The target is VapC43, a putative bacterial ribonuclease, and the sequence used may cover only one domain of it. The site combines a helical surface with neighbouring loops, and the binder is a 115-residue nanobody.

Target sequence: MSFGIDVNILLYASDRSSPWHEKASAFLQRCAAGSEVFCIAWVTAQSYLRMATHGSIFAQPLSADEAAGNVEALLALPHCRALWEDEGFWEVYR

Starting nanobody: QVQLQESGGGLVQPGGSLRLSCAASGSITRYRYLGWYRQPPGKQREWVATINKDGSTSYADSVKGRFAISRDNAKNTVYLQMNDLKPEDTAVYYCNADKFLESSWGQGTQVTVSS

Predicted complex (target, then binder):
């Protein structure tokens, strides 16, 4: 059974000062280390890139390169699936 | 996976100072976050300090002005300078290296602040 990752989990895992950081980071590490398929919706990735780099959300915002690198690390996992409205969109983006 | 080993803990009187060291088995420059956490007796582990990849630092309010995190990339070592120690700083201190999907933790070093 596959499942989707909420954007807040990605944000908490990127913010060590968050009271939820350790739980979110541990959850993502279990997803990465496990074999269960999980999904990242395109809108989730877009929201993460926008919010993780925004100073009003983070005391120490990530650079665009750092935030993109985090998304790329997820998508590099063999059991992570990117979800789009259609597959043609993904091919154009790549 | 980098392996982390803390040292420098011990017994110290209130108002005293300690410097914790965290030796890494490999390069620390690839980690987004290097940091220290602590677990007081009977309590959950709590964040203490972080040094980012770009060198910027951040601290929990309870330790600001008293603790300073630093690193030596050539020695693959992270430091926590702890000054003006108080009994509430008593805890096991853990070093952490984190690059989003991977997190490495040391085994911890005991710091006890007591007269």
């Amino acid at each position: 059974m596959s499942f989707g990752i909420d954007v807040n989990i990605l944000l908490y895992a990127s913010d060590r000062s968050s009271p939820w950081h350790e739980k979110a980071s541990a959850f993502l590490q279990r997803c990465a280390a496990g074999s269960e398929v999980f999904c990242i919706a395109w809108v989730t990735a877009q929201s993460y890139l926008r919010m993780a780099t925004h100073g009003s959300i983070f005391a120490q915002p990530l650079s665009a390169d750092e935030a993109a690198g985090n998304v790329e690390a997820l998508l590099a996992l063999p059991h992570c699936r990117a979800l789009w409205e259609d597959e043609g969109f993904w091919e154009v983006y790549r | 996976q980098v392996q982390l080993q803390e040292s420098g803990g011990g017994l110290v009187q209130p108002g005293g100072s300690l410097r914790l060291s965290c030796a890494a088995s490999g390069s620390i420059t690839r980690y987004r976050y290097l940091g220290w956490y602590r677990q007081p007796p009977g309590k959950q582990r709590e964040w203490v300090a972080t040094i980012n990849k770009d060198g910027s630092t951040s601290y929990a309010d309870s330790v600001k002005g008293r603790f300073a995190i630093s690193r030596d990339n050539a020695k693959n070592t992270v430091y926590l300078q702890m000054n003006d120690l108080k009994p509430e700083d008593t805890a096991v201190y853990y070093c952490n290296a984190d690059k989003f999907l991977e997190s490495s933790w040391g085994q911890g070093t005991q710091v006890t602040v007591s007269s």

Numbering runs sequentially along each chain rather than following an antibody scheme. Every structure and every change in binding described here is computed, and none is measured.

On the target, the helical part of the site includes H21, E22, L28, E66, N70, A73 and L74, and the loops contribute R16, S17 and the stretch from A59 to S63. The starting nanobody cannot be placed on the target with confidence. It serves as the first running best, and each candidate is built on the running best and compared with it.

Predicted binding to the target under L34T, in CDR1, is improved. The nanobody now settles into a credible pose, although the threonine itself only grazes target R16. So faint a contact does not explain the gain, and an indirect effect on the loop is possible. L34T is carried forward.

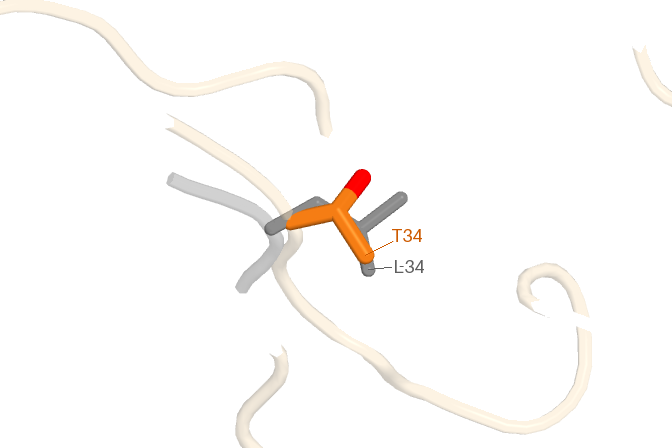
L34T, with the old side chain in gray and the new one in orange; target residues are blue in the close-ups, but none is near enough to be drawn here. The close-ups each come from a single predicted structure, whose polar contacts are dashed; some don't hold up in repeat predictions, and the text doesn't count them.

Modelled binding with D98S, in CDR3, worsens. The aspartate hydrogen bonds to target H21, and with serine the complex no longer takes a reliable pose. Serine is shorter and uncharged, so it may be a poorer partner for this polar patch. D98 stays.

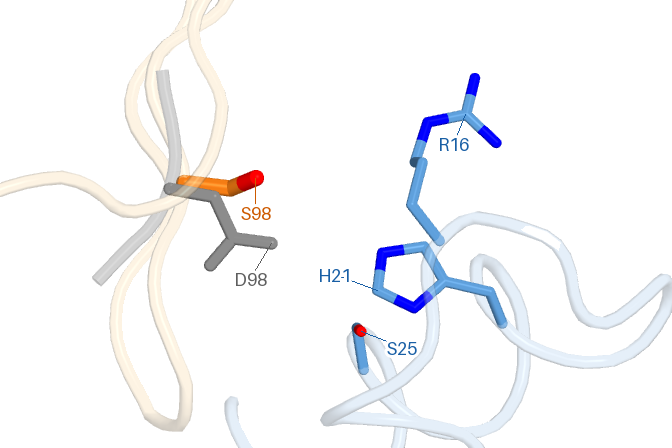
D98S with target R16, H21 and S25.

Y33I, in CDR1, is evaluated for its predicted effect on binding, and the call is strongly unfavorable. The tyrosine lies against target R16, whereas the isoleucine variant has no dependable placement. A branched hydrocarbon offers an arginine neither an aromatic face nor a hydroxyl, which may account for the loss. Y33 stays.

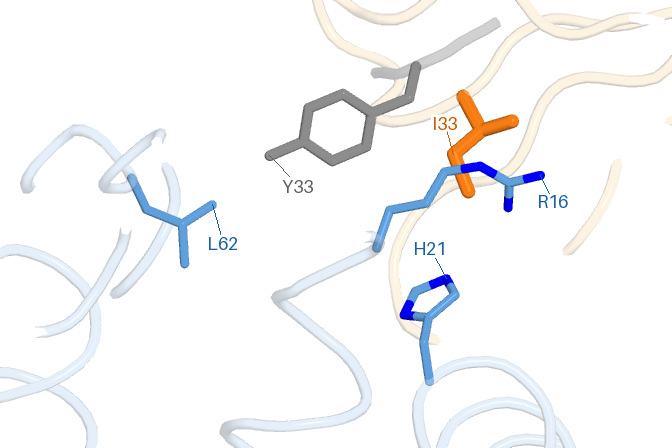
Y33I with target R16, H21 and L62.

Let's talk about F100I, in CDR3. It is predicted to hurt binding. The phenylalanine nestles among target A13, L28, N70 and L74, a mostly nonpolar group, and with isoleucine the pose becomes uncertain. Both side chains are hydrophobic, so the likely difference is the size and flat shape of the ring. F100 stays.

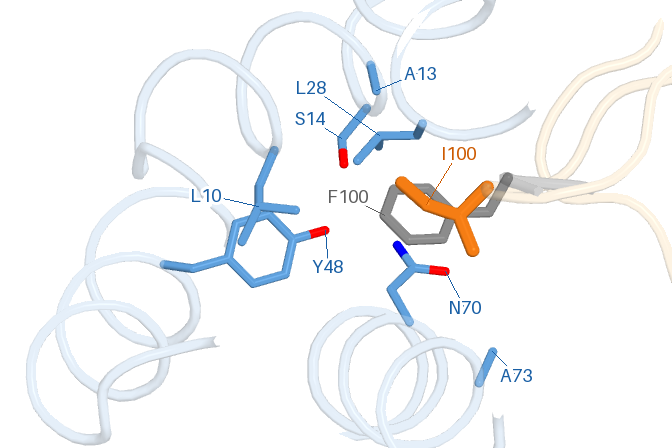
F100I with target residues including A13, L28, Y48 and N70.

Predicted affinity for the R32Q variant, mutated in CDR1, goes up sharply. The arginine rests against target E66 and hydrogen bonds to target N70, and the glutamine keeps only the E66 contact. Elsewhere, binder Y37 gains a hydrogen bond to target H21 and binder S58 meets target Q60, while binder F100 leaves target A13. The local contacts do not explain so large a gain, but the shorter, neutral side chain may let the whole nanobody seat better. R32Q joins L34T in the running best.

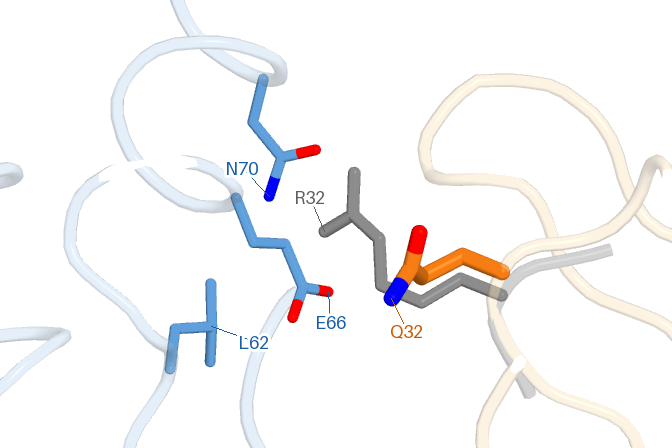
R32Q with target L62, E66 and N70.

Flag on S58Q, in CDR2: possible no-op for predicted affinity. Glutamine leans on target Q60 just as serine does, and a new hydrogen bond from binder T50 to target R16 brings no clear benefit. The position seems to have room for a longer polar side chain without rewarding it. The running best is unchanged.

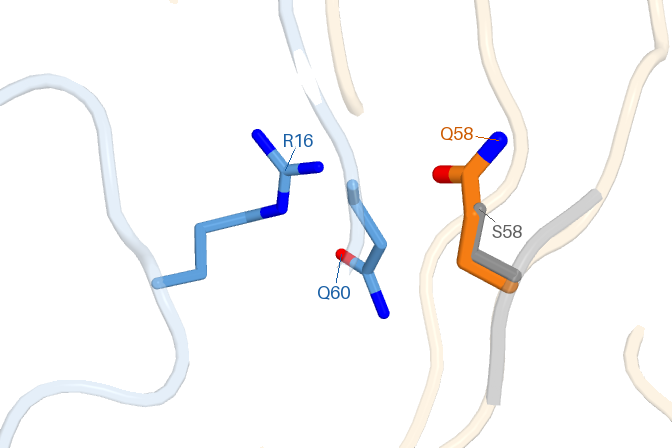
S58Q with target R16 and Q60.

Predicted binding to the target under L101M, in CDR3, is severely impaired. The leucine fits against target L28, A32, A73 and L74. Methionine keeps A73 and L74 and reaches target L77, but gives up L28 and A32. Binder S103 also loses its hydrogen bond to target Q29, and binder Y37 its packing against target H21. New contacts from binder T50 to target R16 and binder D98 to target H21 do not compensate. Leucine's compact, branched end probably fills this patch better than a flexible, unbranched chain. L101 stays.

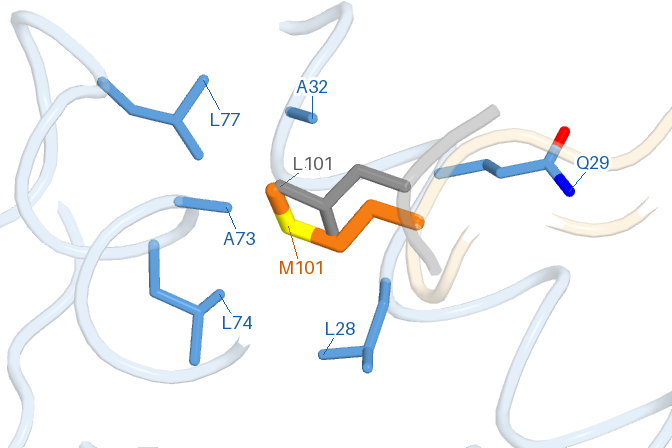
L101M with target L28, Q29, A32, A73, L74 and L77.

Modelled binding with R30S and Q32R in CDR1, plus S103T in CDR3, worsens greatly. Position 30 has no lasting target contact in either form, position 32 still touches target E66, and T103 keeps the hydrogen bond to target Q29 while adding one through its backbone. Binder T50 and N96 pick up target R16, but binder Y33 loses its hydrogen bond and packing with target E66, and binder Y37 no longer rests on target H21. The return of arginine at 32 is the natural suspect, given R32Q, though this candidate cannot separate the three mutations. None is kept.

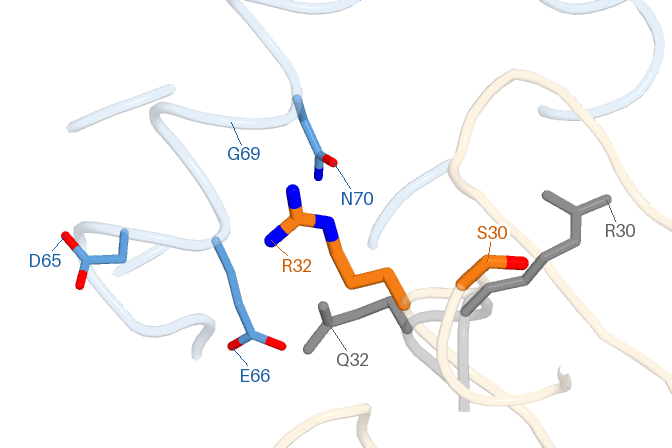
Q32R and R30S with target D65, E66, G69 and N70.

The combination of Y33M in CDR1 with L101I and E102D in CDR3 is evaluated next, and the predicted call is strongly unfavorable. In the running best, Y33 touches target R16 and hydrogen bonds to target E66, L101 sits on the nonpolar patch, and E102 only brushes target Q29. The variant cannot be positioned reliably. Positions 33 and 101 have each proved sensitive alone, so either or both could be responsible. The set is dropped.

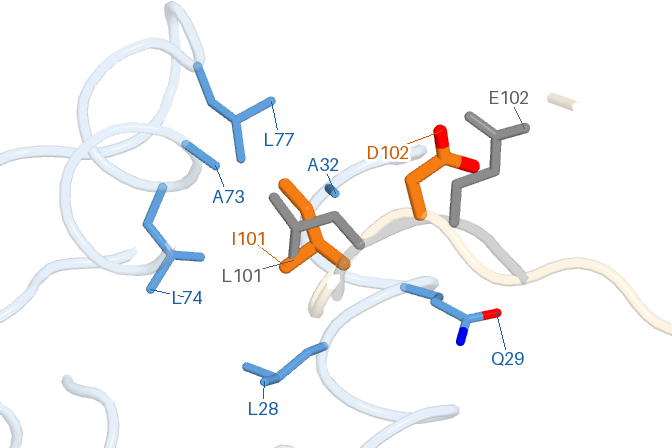
L101I and E102D with target L28, Q29, A32, A73, L74 and L77.

Let's talk about Y33S in CDR1 together with D54R in CDR2. The pair leaves predicted binding about where it is. Serine gives up the tyrosine's hold on target E66 and hydrogen bonds to target R16 through both side chain and backbone. Where D54 has no steady partner, arginine forms a salt bridge with target E66 and a hydrogen bond to the backbone of target P61. Binder Q32 shifts from target E66 to N70, binder Y37 shifts from target H21 to R16, and binder T50 also packs against that arginine. Gains and losses appear to cancel, and the running best stands.

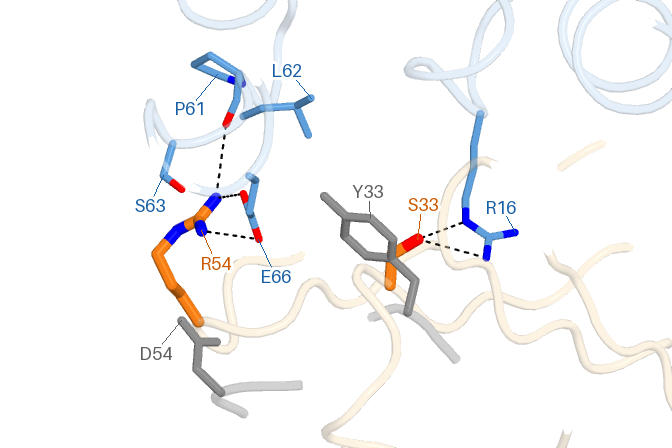
Y33S and D54R with target R16, P61, L62, S63 and E66.

Predicted affinity for the variant carrying Y33G, F100L and L101D goes down steeply. No trustworthy pose remains. Glycine removes the side chain that engages target R16 and E66, leucine replaces the ring beside target L28, N70 and L74, and aspartate puts a charge at a position facing leucines and alanines. Each is a plausible cause, but their shares are unknown. All three are discarded.

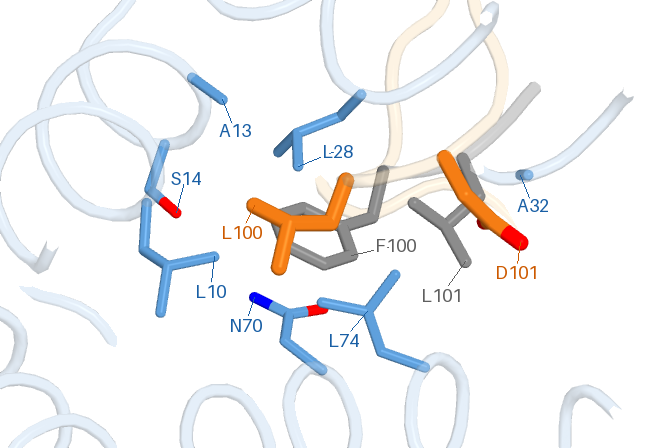
F100L and L101D with target residues including L28, A32, N70 and L74.

Flag on T50S with D54R, both in CDR2: possible gain in predicted affinity, and the pair outranks the running best. T50 only skims target R16, while the smaller serine packs against it and hydrogen bonds to target Q60 through side chain and backbone. R54 again forms a salt bridge with target E66, supplying a complementary charge that aspartate cannot. Binder Y33 lets go of E66 and bonds to the backbone of target Q60, binder Q32 gains target L62 and N70, and binder Y37 loses its packing against target H21. The nanobody seems to grip the Q60 loop more closely, though neither mutation is tested alone. Both are carried forward.

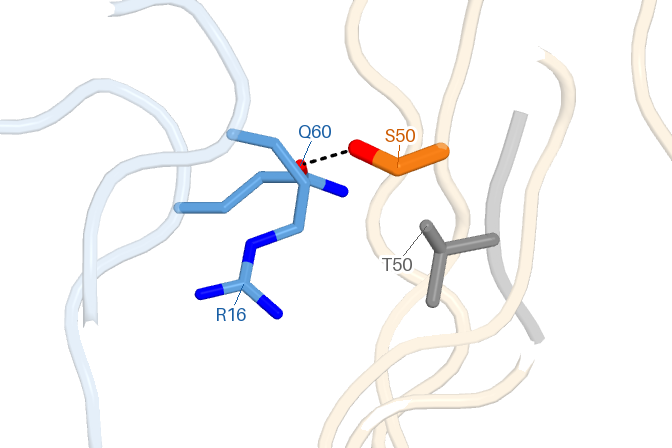
T50S with target R16 and Q60.

Predicted binding to the target under Y33S in CDR1 and K53R in CDR2 is preserved. Y33 now spans target R16, Q60 and L62, whereas serine concentrates on R16, packing against it and hydrogen bonding to it. R53 turns the lysine's marginal contact with target E66 into a salt bridge. Binder Y37 and N96 gain hydrogen bonds to target R16, and Y37 reaches target E22. In exchange, binder D98 loses its salt bridge with R16, binder S50 its packing there, and binder Q32 its contact with target L62. The running best is retained.

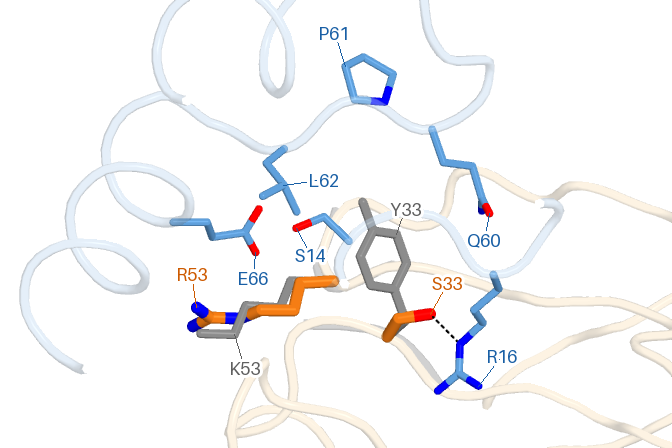
Y33S and K53R with target S14, R16, Q60, P61, L62 and E66.

Modelled binding with Y33S alone holds. The same rearrangement around target R16 appears without K53R, so it follows from the serine, and the extra salt bridge from R53 evidently adds little. Position 33 therefore does not require a ring. Tyrosine and serine can both hydrogen bond through a hydroxyl, which may be what sets them apart from isoleucine. With no clear gain, Y33 stays.

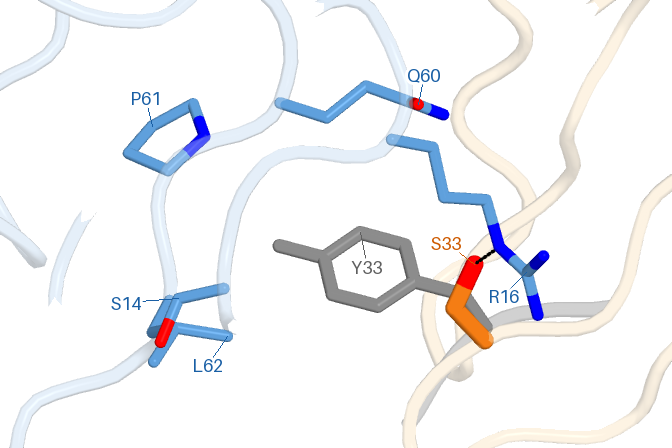
Y33S with target S14, R16, Q60, P61 and L62.

R54Y, in CDR2, is evaluated for its predicted effect on binding, and the call is unfavorable. Tyrosine hydrogen bonds to target S63 and lies against S63 and E66, but the arginine's salt bridge with E66 is gone. Added packing from binder Y37 to target E22 and binder K53 to target E66 does not make up for it. This suggests that positive charge is worth more here than aromatic surface. R54 stays.

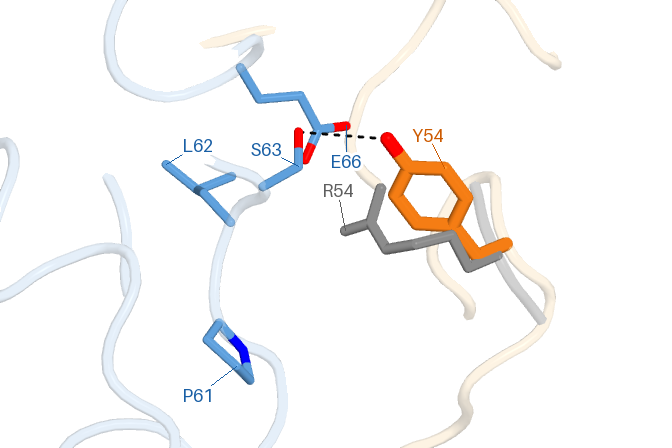
R54Y with target P61, L62, S63 and E66.

Let's talk about T34L in CDR1 with G55D and S58N in CDR2. Together they are predicted to help binding. Positions 34 and 55 make no persistent target contact before or after, and N58 rests against target Q60 as the serine does. The contacts do not explain the gain, and no single mutation can be credited. Leucine's return shows that the threonine that helped at first is dispensable in this background. All three are carried forward.

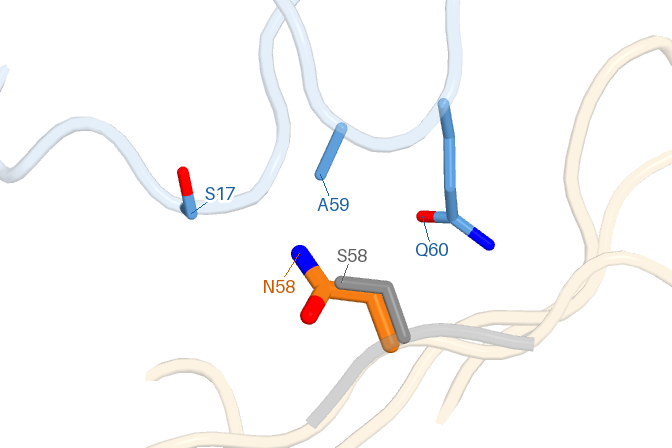
S58N with target S17, A59 and Q60.

That candidate is the best overall. It differs from the start by R32Q, T50S, D54R, G55D and S58N, has a confidently modelled interface, and is predicted to bind far better than the starting nanobody.

Final nanobody: QVQLQESGGGLVQPGGSLRLSCAASGSITRYQYLGWYRQPPGKQREWVASINKRDSTNYADSVKGRFAISRDNAKNTVYLQMNDLKPEDTAVYYCNADKFLESSWGQGTQVTVSS

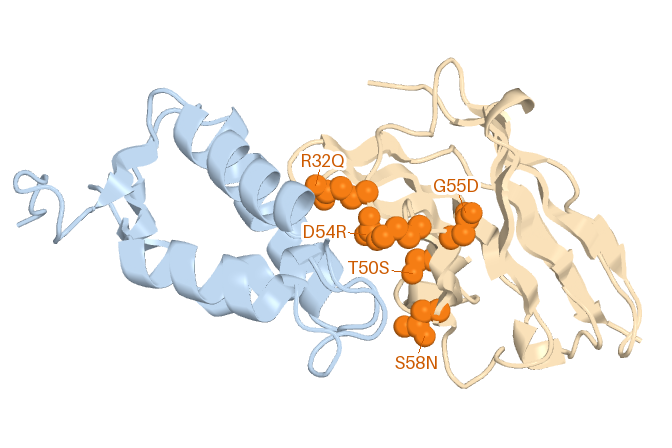
The final complex, with the target in pale blue, the binder in pale orange and the side chains that differ from the start as orange spheres.

The predictions favor a binder that pairs a well-fitted hydrophobic CDR3 with polar contacts from CDR1 and CDR2. The nonpolar patch around target L28, A73 and L74 is best served by phenylalanine at binder position 100 and leucine at 101. Target R16 is met by the aspartate at binder 98, which forms a salt bridge, and by a hydroxyl-bearing residue at 33, either tyrosine or serine. Along the target's Q60 loop and the adjoining helix, the favored arrangement has a small serine at binder 50, a neutral glutamine at 32 bonding to target N70, and an arginine at 54 paired with target E66. Binder 58 accepts several neutral polar side chains. The framework contributes too, with binder W47 against target R16 and S17, and binder R45 and W105 at target E22, though none of these is varied.

The predictions argue against isoleucine at binder 33 or 100, methionine at 101, serine at 98, arginine at 32 and tyrosine at 54. They also caution that an added hydrogen bond or salt bridge need not raise computed affinity, since it often comes with the loss of another contact.